Nanobody mutations against a carboxymuconolactone decarboxylase family protein

The target, from Glutamicibacter arilaitensis: MSDRTAELINLRVSQINGCAYCLDLHARKALGASETLQRITLLRAWDECGGLFTEEECAALAIAEAATDLPNPEERIAAVASARLVLSDEQVAAIQWIAIAMNAFNRISILLRHPVKERELS

The starting nanobody, the binder: EVQLVESGGGLVQPGGSLRLSCVGSGRDSLKGAMGWYRQAPGQEPEFLARIKPDGSTYYADSVKGRFTISRDLAKSTVYLQMDYLKPEDTAVYYCNAFPRGSHRAAWGQGTQVTVSS

This is the structural model for those sequences.
Amino acid sequence: MSDRTAELINLRVSQINGCAYCLDLHARKALGASETLQRITLLRAWDECGGLFTEEECAALAIAEAATDLPNPEERIAAVASARLVLSDEQVAAIQWIAIAMNAFNRISILLRHPVKERELS
Amino acid sequence: EVQLVESGGGLVQPGGSLRLSCVGSGRDSLKGAMGWYRQAPGQEPEFLARIKPDGSTYYADSVKGRFTISRDLAKSTVYLQMDYLKPEDTAVYYCNAFPRGSHRAAWGQGTQVTVSS
């Protein structure tokens, strides 16, 4: 899985959990992995963006949301089942693990009140 | 909203064949990946097959060699050819697809397949 896709997952999970530290960190990592400001800005509304995100990216984001929100079993099963239309079993497993790990990091940073540094514009 | 309608199910003897069809409503509704699942009573849904826009296919091991997925984009239809059917294939068969302009898969209502001697 590409670094760009991994950072989309990290950002989406961090948006849902409201982790300021993780949002700051992973926005910069996403830009370093060839992400664009447009895609990062629109990520919270990814399902309204037409072709801006690929089918594979949308499937990854749906899994990440399901792993974070833990909706009822029917919705969780449907998200994974739909993702397998475009992703391999290995890709689905990797996305689930990235999302789970980011949830853990979000909770750590939030509970410890990890500060965000103000940055100078270059 | 895109709706999918499965058809072609029925009662068949072991060793028989059936061809399922899944038709999408709406213009350009099925230009993305398309797939088939099945669910027997009291069991979890089982992935069977999918076909991507580039034509590549993938099959679950339980049906590889017996089932063939295909599509006709002009008719907004995906097919599942099922050969050498076994009693274990008895289930409700569902299709799913990513409709054009959507990032959420659409699902059909299902068609019953019963394999019984």

The site spans the target's helical stretches Glu55 to Glu65 and Ile77 to Val86, with a neighboring loop from Trp46 to Thr54. At the start, the binder's framework and CDR loops gather around target Ala81, Ser82 and Leu85, while CDR3 also reaches target Trp46 and Asp47. Residues are numbered sequentially along each chain, without an antibody numbering scheme, and every mutation is in the binder. All structures and outcomes here are computational predictions, not measurements.

What does p.Met34Ala + p.Gly55Asp do, given that Met34 only grazes target Leu85 and binder Gly55 has no stable contact? Predicted affinity is essentially unchanged, and the starting design remains the running best. Ala34 still grazes Leu85 and Asp55 stays clear of the target, so neither side chain seems important to the interface.

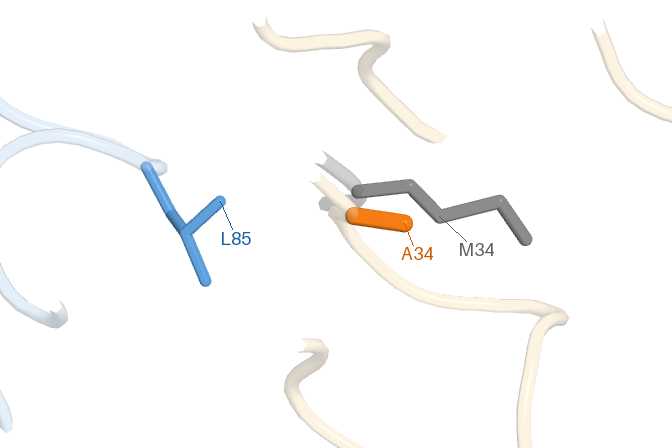
The p.Met34Ala mutation beside target Leu85, with the old side chain gray, the new one orange and target residues blue. Throughout, dashed lines are the polar contacts of just the one model drawn; the description keeps to bonds found in a majority of the models.

How does p.Pro53Tyr + p.Phe98Asp fare, when Pro53 has no lasting contact and Phe98 rests against target Ser82, Leu85 and Val86? It scores below the running best, and no reliable binding pose emerges. Putting a carboxylate against hydrophobic side chains is a likely cost, although Tyr53 may contribute.

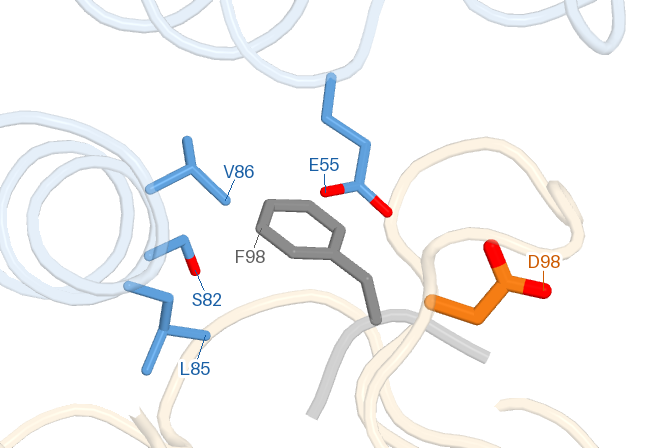
The p.Phe98Asp mutation with target Glu55, Ser82, Leu85 and Val86.

Ala33 lies against target Leu85, and Tyr58 brushes target Asp89; what follows from p.Ala33Trp + p.Tyr58Arg? The predicted effect is negative, and the binder cannot be placed with confidence. Tryptophan may be too bulky for the space beside Leu85, but its effect cannot be separated from the arginine's.

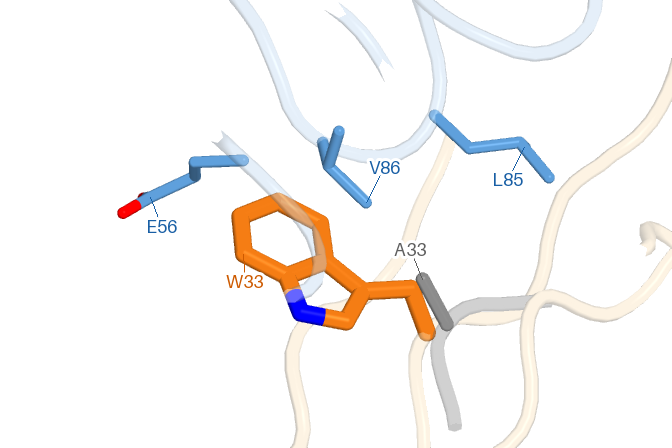
The p.Ala33Trp mutation with target Glu56, Leu85 and Val86.

What about p.Gly32Lys + p.Phe98Met, which replaces a glycine just touching target Glu55 and the ring covering target Leu85 and Val86? The pair is computed to be unfavorable, with an uncertain pose. Methionine is hydrophobic but lacks a broad, rigid face, which may matter here; losing glycine's backbone freedom could also hurt.

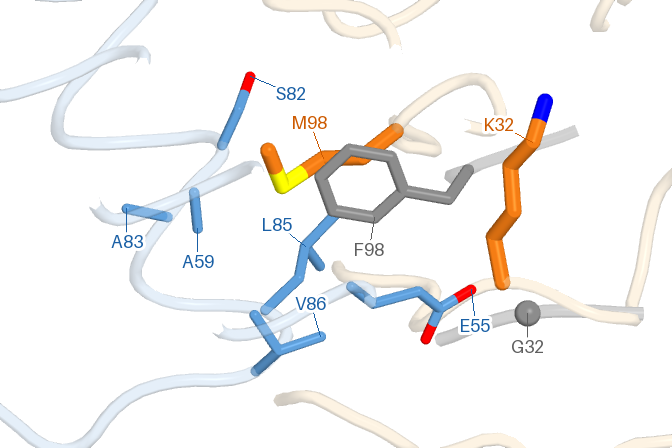
The p.Gly32Lys + p.Phe98Met mutant laid onto the earlier pose, with target Glu55, Ala59, Leu85 and Val86.

What happens with p.Met34Ala + p.Gly101Pro, where Met34 grazes target Leu85 and Gly101 in CDR3 has no stable contact? Predicted affinity is much higher, and this mutant becomes the running best. Pro101 lightly touches target Gly50 and Gly51. The binder's Ala33 backbone gains a hydrogen bond to target Glu55 and its Asn96 bonds to target Ser82, while its His103 loosens from target Trp46 and Asp47. Since p.Met34Ala was part of a neutral pair earlier, the proline probably drives the gain, perhaps by stiffening CDR3 in a shape that suits the site.

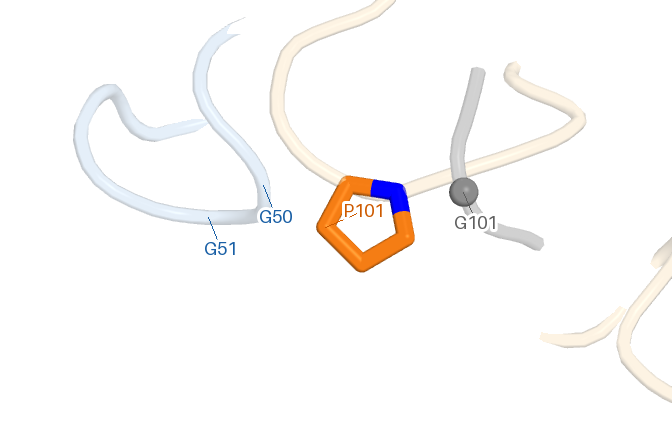
The p.Gly101Pro mutation with target Gly50 and Gly51.

Phe98 now contacts target Glu55, Leu85 and Val86, while Ser102 nestles against target Cys49 and Gly50 and hydrogen-bonds to the target backbone from Gly51 to Phe53. How does p.Phe98Asn + p.Ser102Ile compare? It scores far below the running best and yields no dependable pose. The mutations plausibly mismatch both surroundings, putting a polar group on a hydrophobic patch and a hydrophobic group among backbone hydrogen-bond partners.

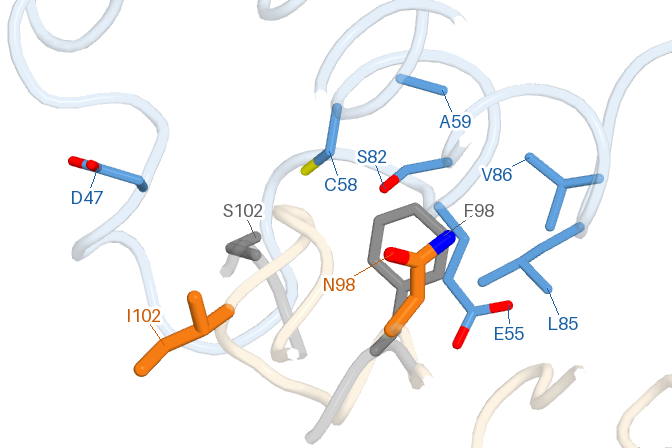
The p.Phe98Asn + p.Ser102Ile mutant laid onto the earlier pose, with target Asp47, Glu55, Leu85 and Val86.

With the same ring and serine contacts at stake, what does p.Phe98Leu + p.Ser102Gly do? The predicted effect is strongly negative, again without a settled pose. Leucine offers less surface than phenylalanine and glycine has no hydroxyl, so either loss could be responsible.

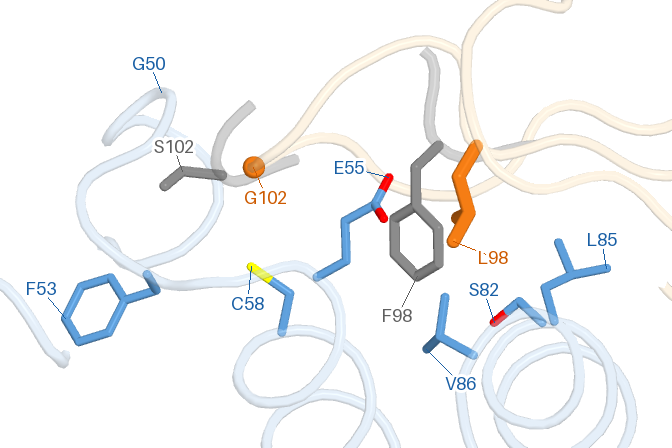
The p.Phe98Leu + p.Ser102Gly mutations with target Gly50, Phe53, Glu55, Leu85 and Val86.

What comes of p.Gly32Gln + p.Ser102Asp, with Gly32 at the edge of target Glu55 and Ser102 bonded to the target loop? Predicted affinity is much lower. Gln32 makes no lasting contact, and Asp102 gives up the serine's bonds, merely brushing target Asp47. The hydrogen bonds from binder Ala33 and Tyr37 also disappear. Aspartate cannot donate a hydrogen bond as serine does, and it probably suits this acidic neighborhood poorly.

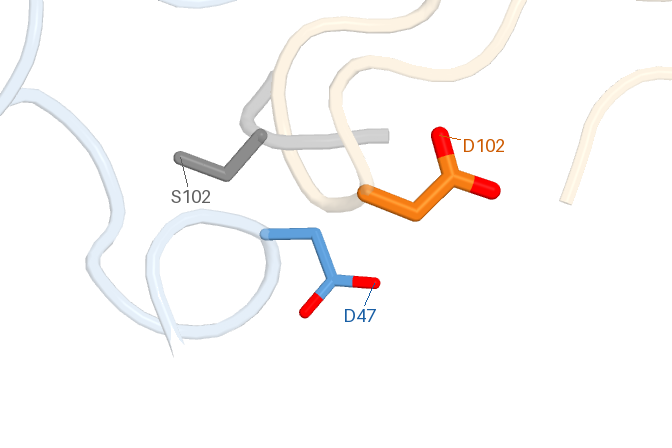
The p.Ser102Asp mutation near target Asp47, with the old binder laid onto the new pose.

How does p.Phe98Tyr + p.Ser102Tyr affect the ring on target Leu85 and Val86 and the serine on the target loop? The mutant is computed to be unfavorable. Tyr98 keeps the ring's contacts and adds target Ala59, whereas Tyr102 loses the loop bonds and only grazes target Asp47. This suggests that position 98 accepts another aromatic ring and that the cost lies mainly at 102.

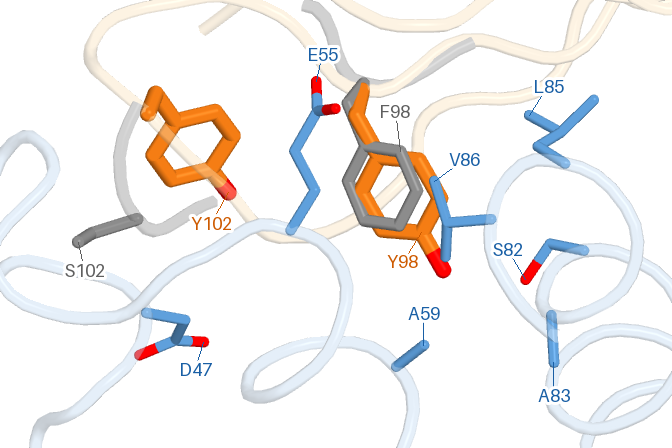
The p.Phe98Tyr + p.Ser102Tyr mutations with target Asp47, Glu55, Ala59, Leu85 and Val86.

In CDR2, Lys52 lightly touches target Leu85 and Val86, and Tyr58 grazes target Arg84; what is the effect of p.Lys52Arg + p.Tyr58His? It scores above the running best and takes its place. Arg52 extends its light contact to target Leu87, and His58 sits clear. Binder Arg50 gains a hydrogen bond to the target's Arg84 backbone and Phe98 reaches target Ala59, though Ser102 loses part of its hold on the loop. The gain may come from better seating at the helix end, and neither mutation can be credited alone.

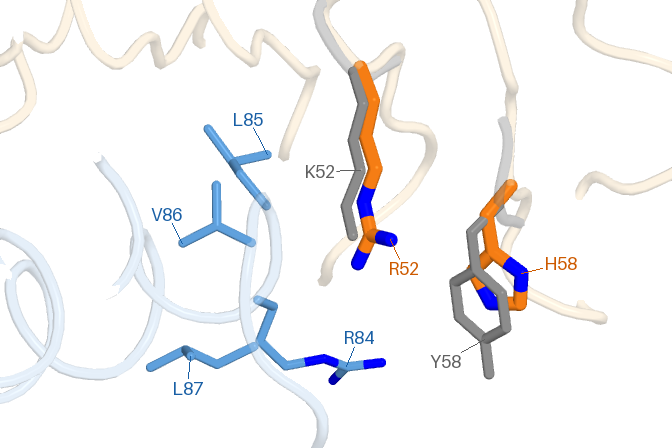
The p.Lys52Arg + p.Tyr58His mutations with target Arg84, Leu85, Val86 and Leu87.

What does p.His103Asn + p.Ala105Asn bring, when His103 skims target Trp46, Asp47 and Cys58, and Ala105 skims target Ser82? The predicted effect is strongly negative. Asn103 makes only light contacts, mostly along the target loop. Asn105 hydrogen-bonds to Ser82, but binder Asn96 no longer fits closely against that serine. The new bond may come at the expense of existing packing, though the contacts hardly explain so large a drop.

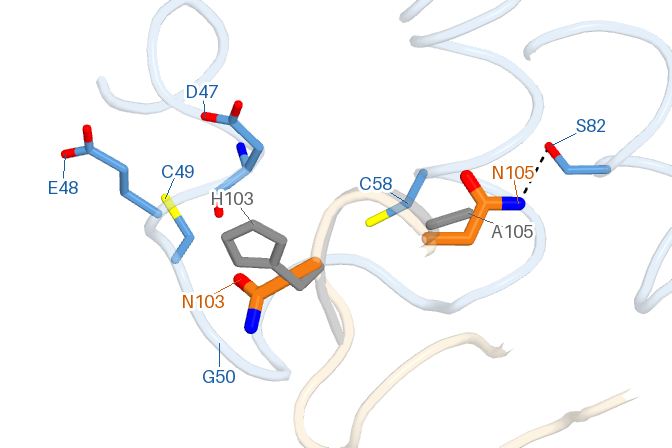
The p.His103Asn + p.Ala105Asn mutations with target Asp47 to Gly50, Cys58 and Ser82.

And p.Pro53Ser + p.Ala105Asn, with Pro53 grazing target Glu55 and Ala105 grazing target Ser82? Predicted affinity is far lower. The pose shifts: Ser53 still brushes Glu55, but Asn105 has no stable contact. Despite some new contacts, binder Ala33 loses its bond to Glu55, Tyr37 leaves target Leu85 and Arg104 leaves target Trp46. A larger residue at 105 or a looser CDR2 could be unsettling the fit.

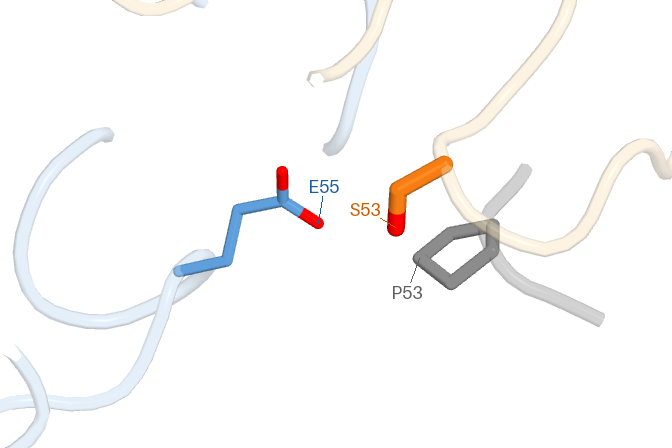
The p.Pro53Ser mutation beside target Glu55.

Ala97 only just reaches target Leu85, and His103 lightly touches target Trp46, Asp47 and Cys58. How does p.Ala97Tyr + p.His103Tyr turn out? It is computed to be highly unfavorable, with no trustworthy pose. Light contact need not mean spare room, and either tyrosine might crowd the interface or distort CDR3.

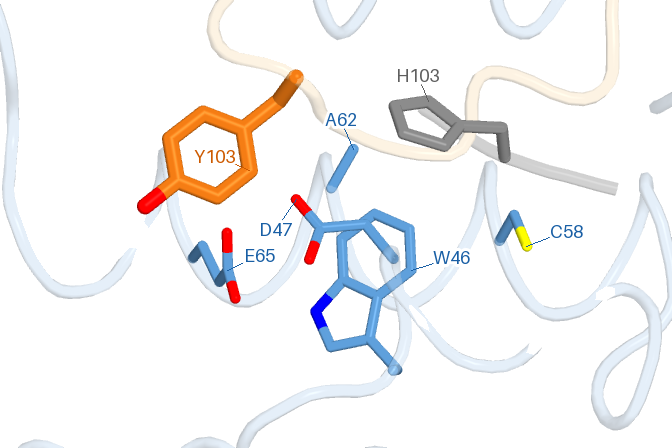
The p.His103Tyr mutation laid onto the earlier pose, with target Trp46, Asp47, Cys58, Ala62 and Glu65.

What happens under p.Arg50Tyr + p.Arg104Tyr? Arg50 bonds to the target's Arg84 backbone and lies against target Leu85, while Arg104 rests on target Trp46 and forms salt bridges with target Asp47 and Glu65. The mutant scores far below the running best, and its placement is uncertain. Tyrosine cannot form salt bridges, so the lost charge pairing is a likely cause, possibly compounded by the change at 50.

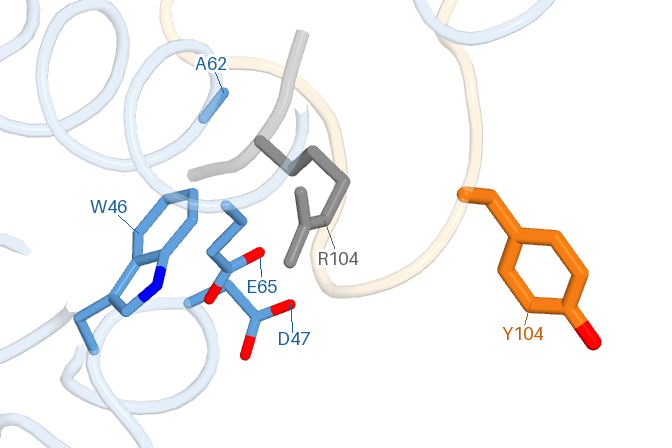
The p.Arg104Tyr mutation laid onto the earlier pose, with target Trp46, Asp47, Ala62 and Glu65.

How does p.Ala33Pro + p.Ala97Ser fare, given that Ala33 bonds through its backbone to target Glu55 and lies against target Leu85, which Ala97 grazes? Predicted affinity is much lower. Pro33 contacts target Glu55 and Val86 without the hydrogen bond, and Ser97 still grazes Leu85. Binder Tyr37 and Asn96 also lose packing. Proline has no backbone NH to donate, which probably explains the missing bond and may explain the decline.

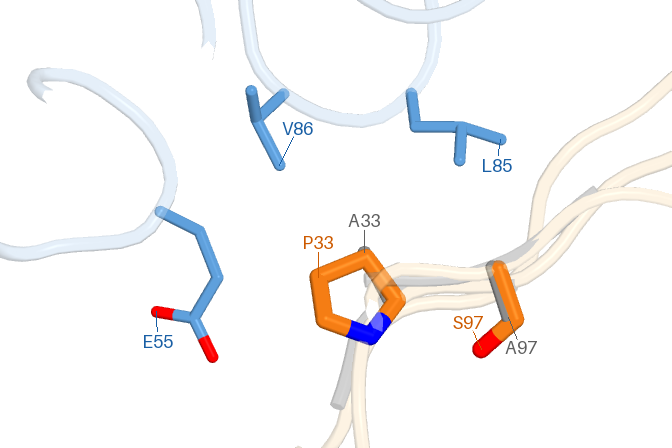
The p.Ala33Pro + p.Ala97Ser mutations with target Glu55, Leu85 and Val86.

Ser102 now lightly touches target Gly51, Phe53 and Cys58, and Arg104 pairs with target Asp47 and Glu65; what does p.Ser102Leu + p.Arg104Trp do? The predicted effect is strongly negative, and no convincing pose is found. Two hydrophobic side chains presumably cannot replace a hydroxyl and a positive charge on this polar, acidic surface.

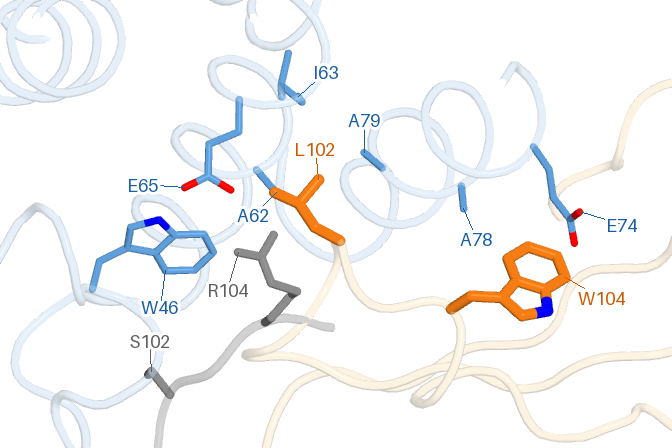
The p.Ser102Leu + p.Arg104Trp mutant laid onto the earlier pose, with target Trp46, Ala62, Glu65 and Glu74.

What results from p.Lys31Ser + p.His103Asn, where Lys31 has no stable contact and His103 skims target Trp46, Asp47 and Cys58? Predicted affinity is higher, making this the new running best. Ser31 stays clear, while Asn103 settles against Asp47 and hydrogen-bonds to its backbone. Binder Ser102 gains a backbone-to-backbone bond with target Gly51 and contact with target Glu55. The compact amide seems to suit this loop, suggesting that its earlier poor showing depended on the accompanying p.Ala105Asn, though a contribution from Ser31 cannot be excluded.

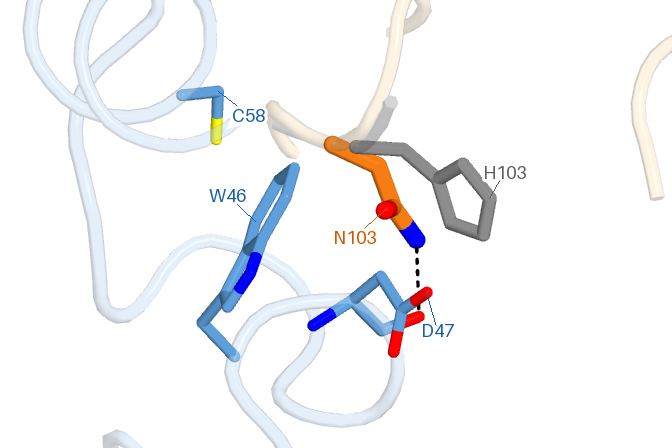
The p.His103Asn mutation with target Trp46, Asp47 and Cys58.

On this new background, Pro53 has no lasting contact and Ala105 grazes target Ser82; how does p.Pro53Ser + p.Ala105Asn compare now? It scores far below the running best. Ser53 brushes target Glu55, and Asn105 lies against Ser82 and bonds to it. Several polar contacts appear elsewhere, but binder Phe98 loses contact with Glu55 and Pro101 with target Gly50. Every mutant carrying Asn105 has large predicted losses with some packing disturbed, so its extra bulk is suspect, although it is never tested alone.

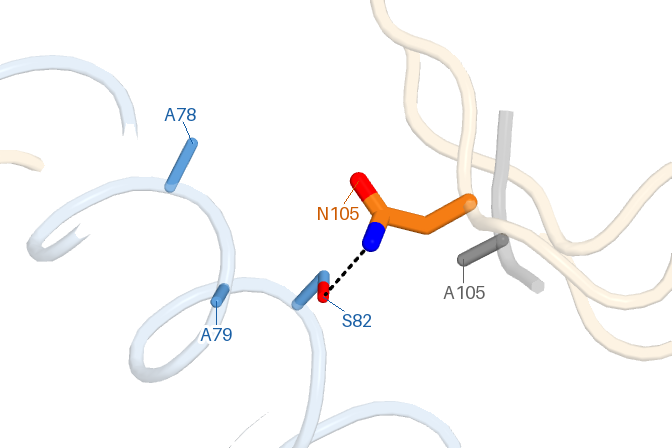
The p.Ala105Asn mutation with target Ala78, Ala79 and Ser82.

What is the effect of p.Ser29Val + p.Pro99Leu, when Ser29 has no stable contact and Pro99 just touches target Glu55? The pair is computed to be unfavorable. Neither new side chain holds a contact, yet the CDR3 interactions rearrange: binder Pro101 replaces Ser102 in bonding to target Gly51 and leaves target Gly50, while binder Tyr37 loses target Leu85. Pro99 may therefore help by shaping the loop.

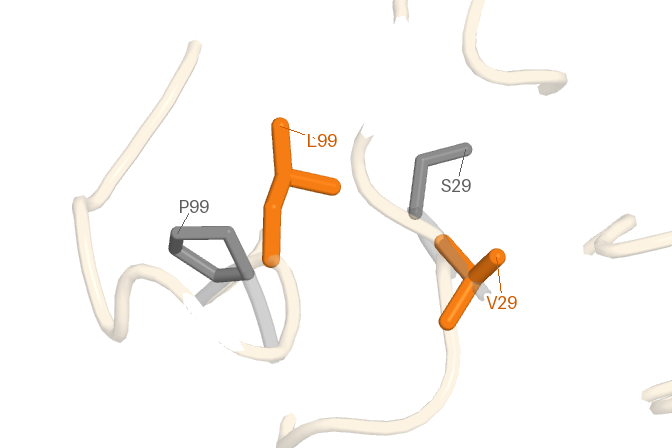
The p.Ser29Val + p.Pro99Leu mutations, with no target residue close enough to be drawn.

The overall best design carries p.Lys31Ser + p.Met34Ala + p.Lys52Arg + p.Tyr58His + p.Gly101Pro + p.His103Asn. Its predicted affinity is much higher than that of the starting nanobody, and its interface is modelled with confidence.

Its sequence: EVQLVESGGGLVQPGGSLRLSCVGSGRDSLSGAAGWYRQAPGQEPEFLARIRPDGSTHYADSVKGRFTISRDLAKSTVYLQMDYLKPEDTAVYYCNAFPRPSNRAAWGQGTQVTVSS

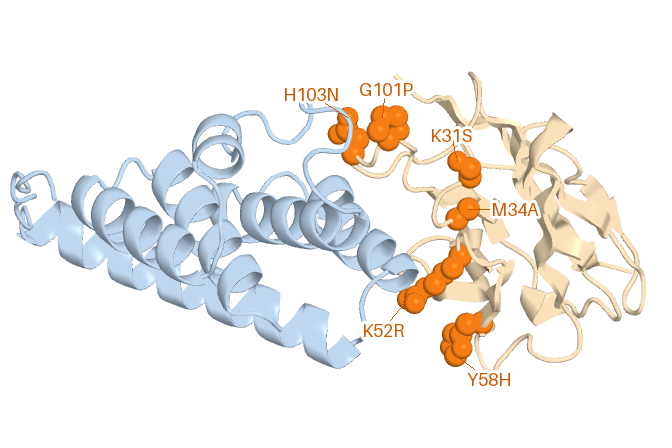
The whole final complex, with the target pale blue, the binder pale orange and side chains that differ from the start as orange spheres.

The predictions favor a binder that covers the target's helical patch at Ala81, Ser82, Leu85 and Val86 with an aromatic ring at 98, supported by Tyr37, Asn96 and Trp107. Binder Glu44, Pro45 and Phe47 extend the footprint to target Ile77 and Arg84. Arginines at 50 and 52 donate hydrogen bonds to the backbone at the helix end, and a small residue with a free backbone NH at 33 bonds to target Glu55.

Along the target's loop, the predictions favor a CDR3 shaped by prolines at 99 and 101, with small polar side chains at 102 and 103 to bond to the backbone, and arginine at 104 to meet target Trp46, Asp47 and Glu65. They argue against non-aromatic residues at 98, replacing Ser102, removing the charge at 104, proline at 33, and added bulk at 33, 97 or 105. Because the mutations come in pairs, these preferences are inferences, firmest where several mutants agree.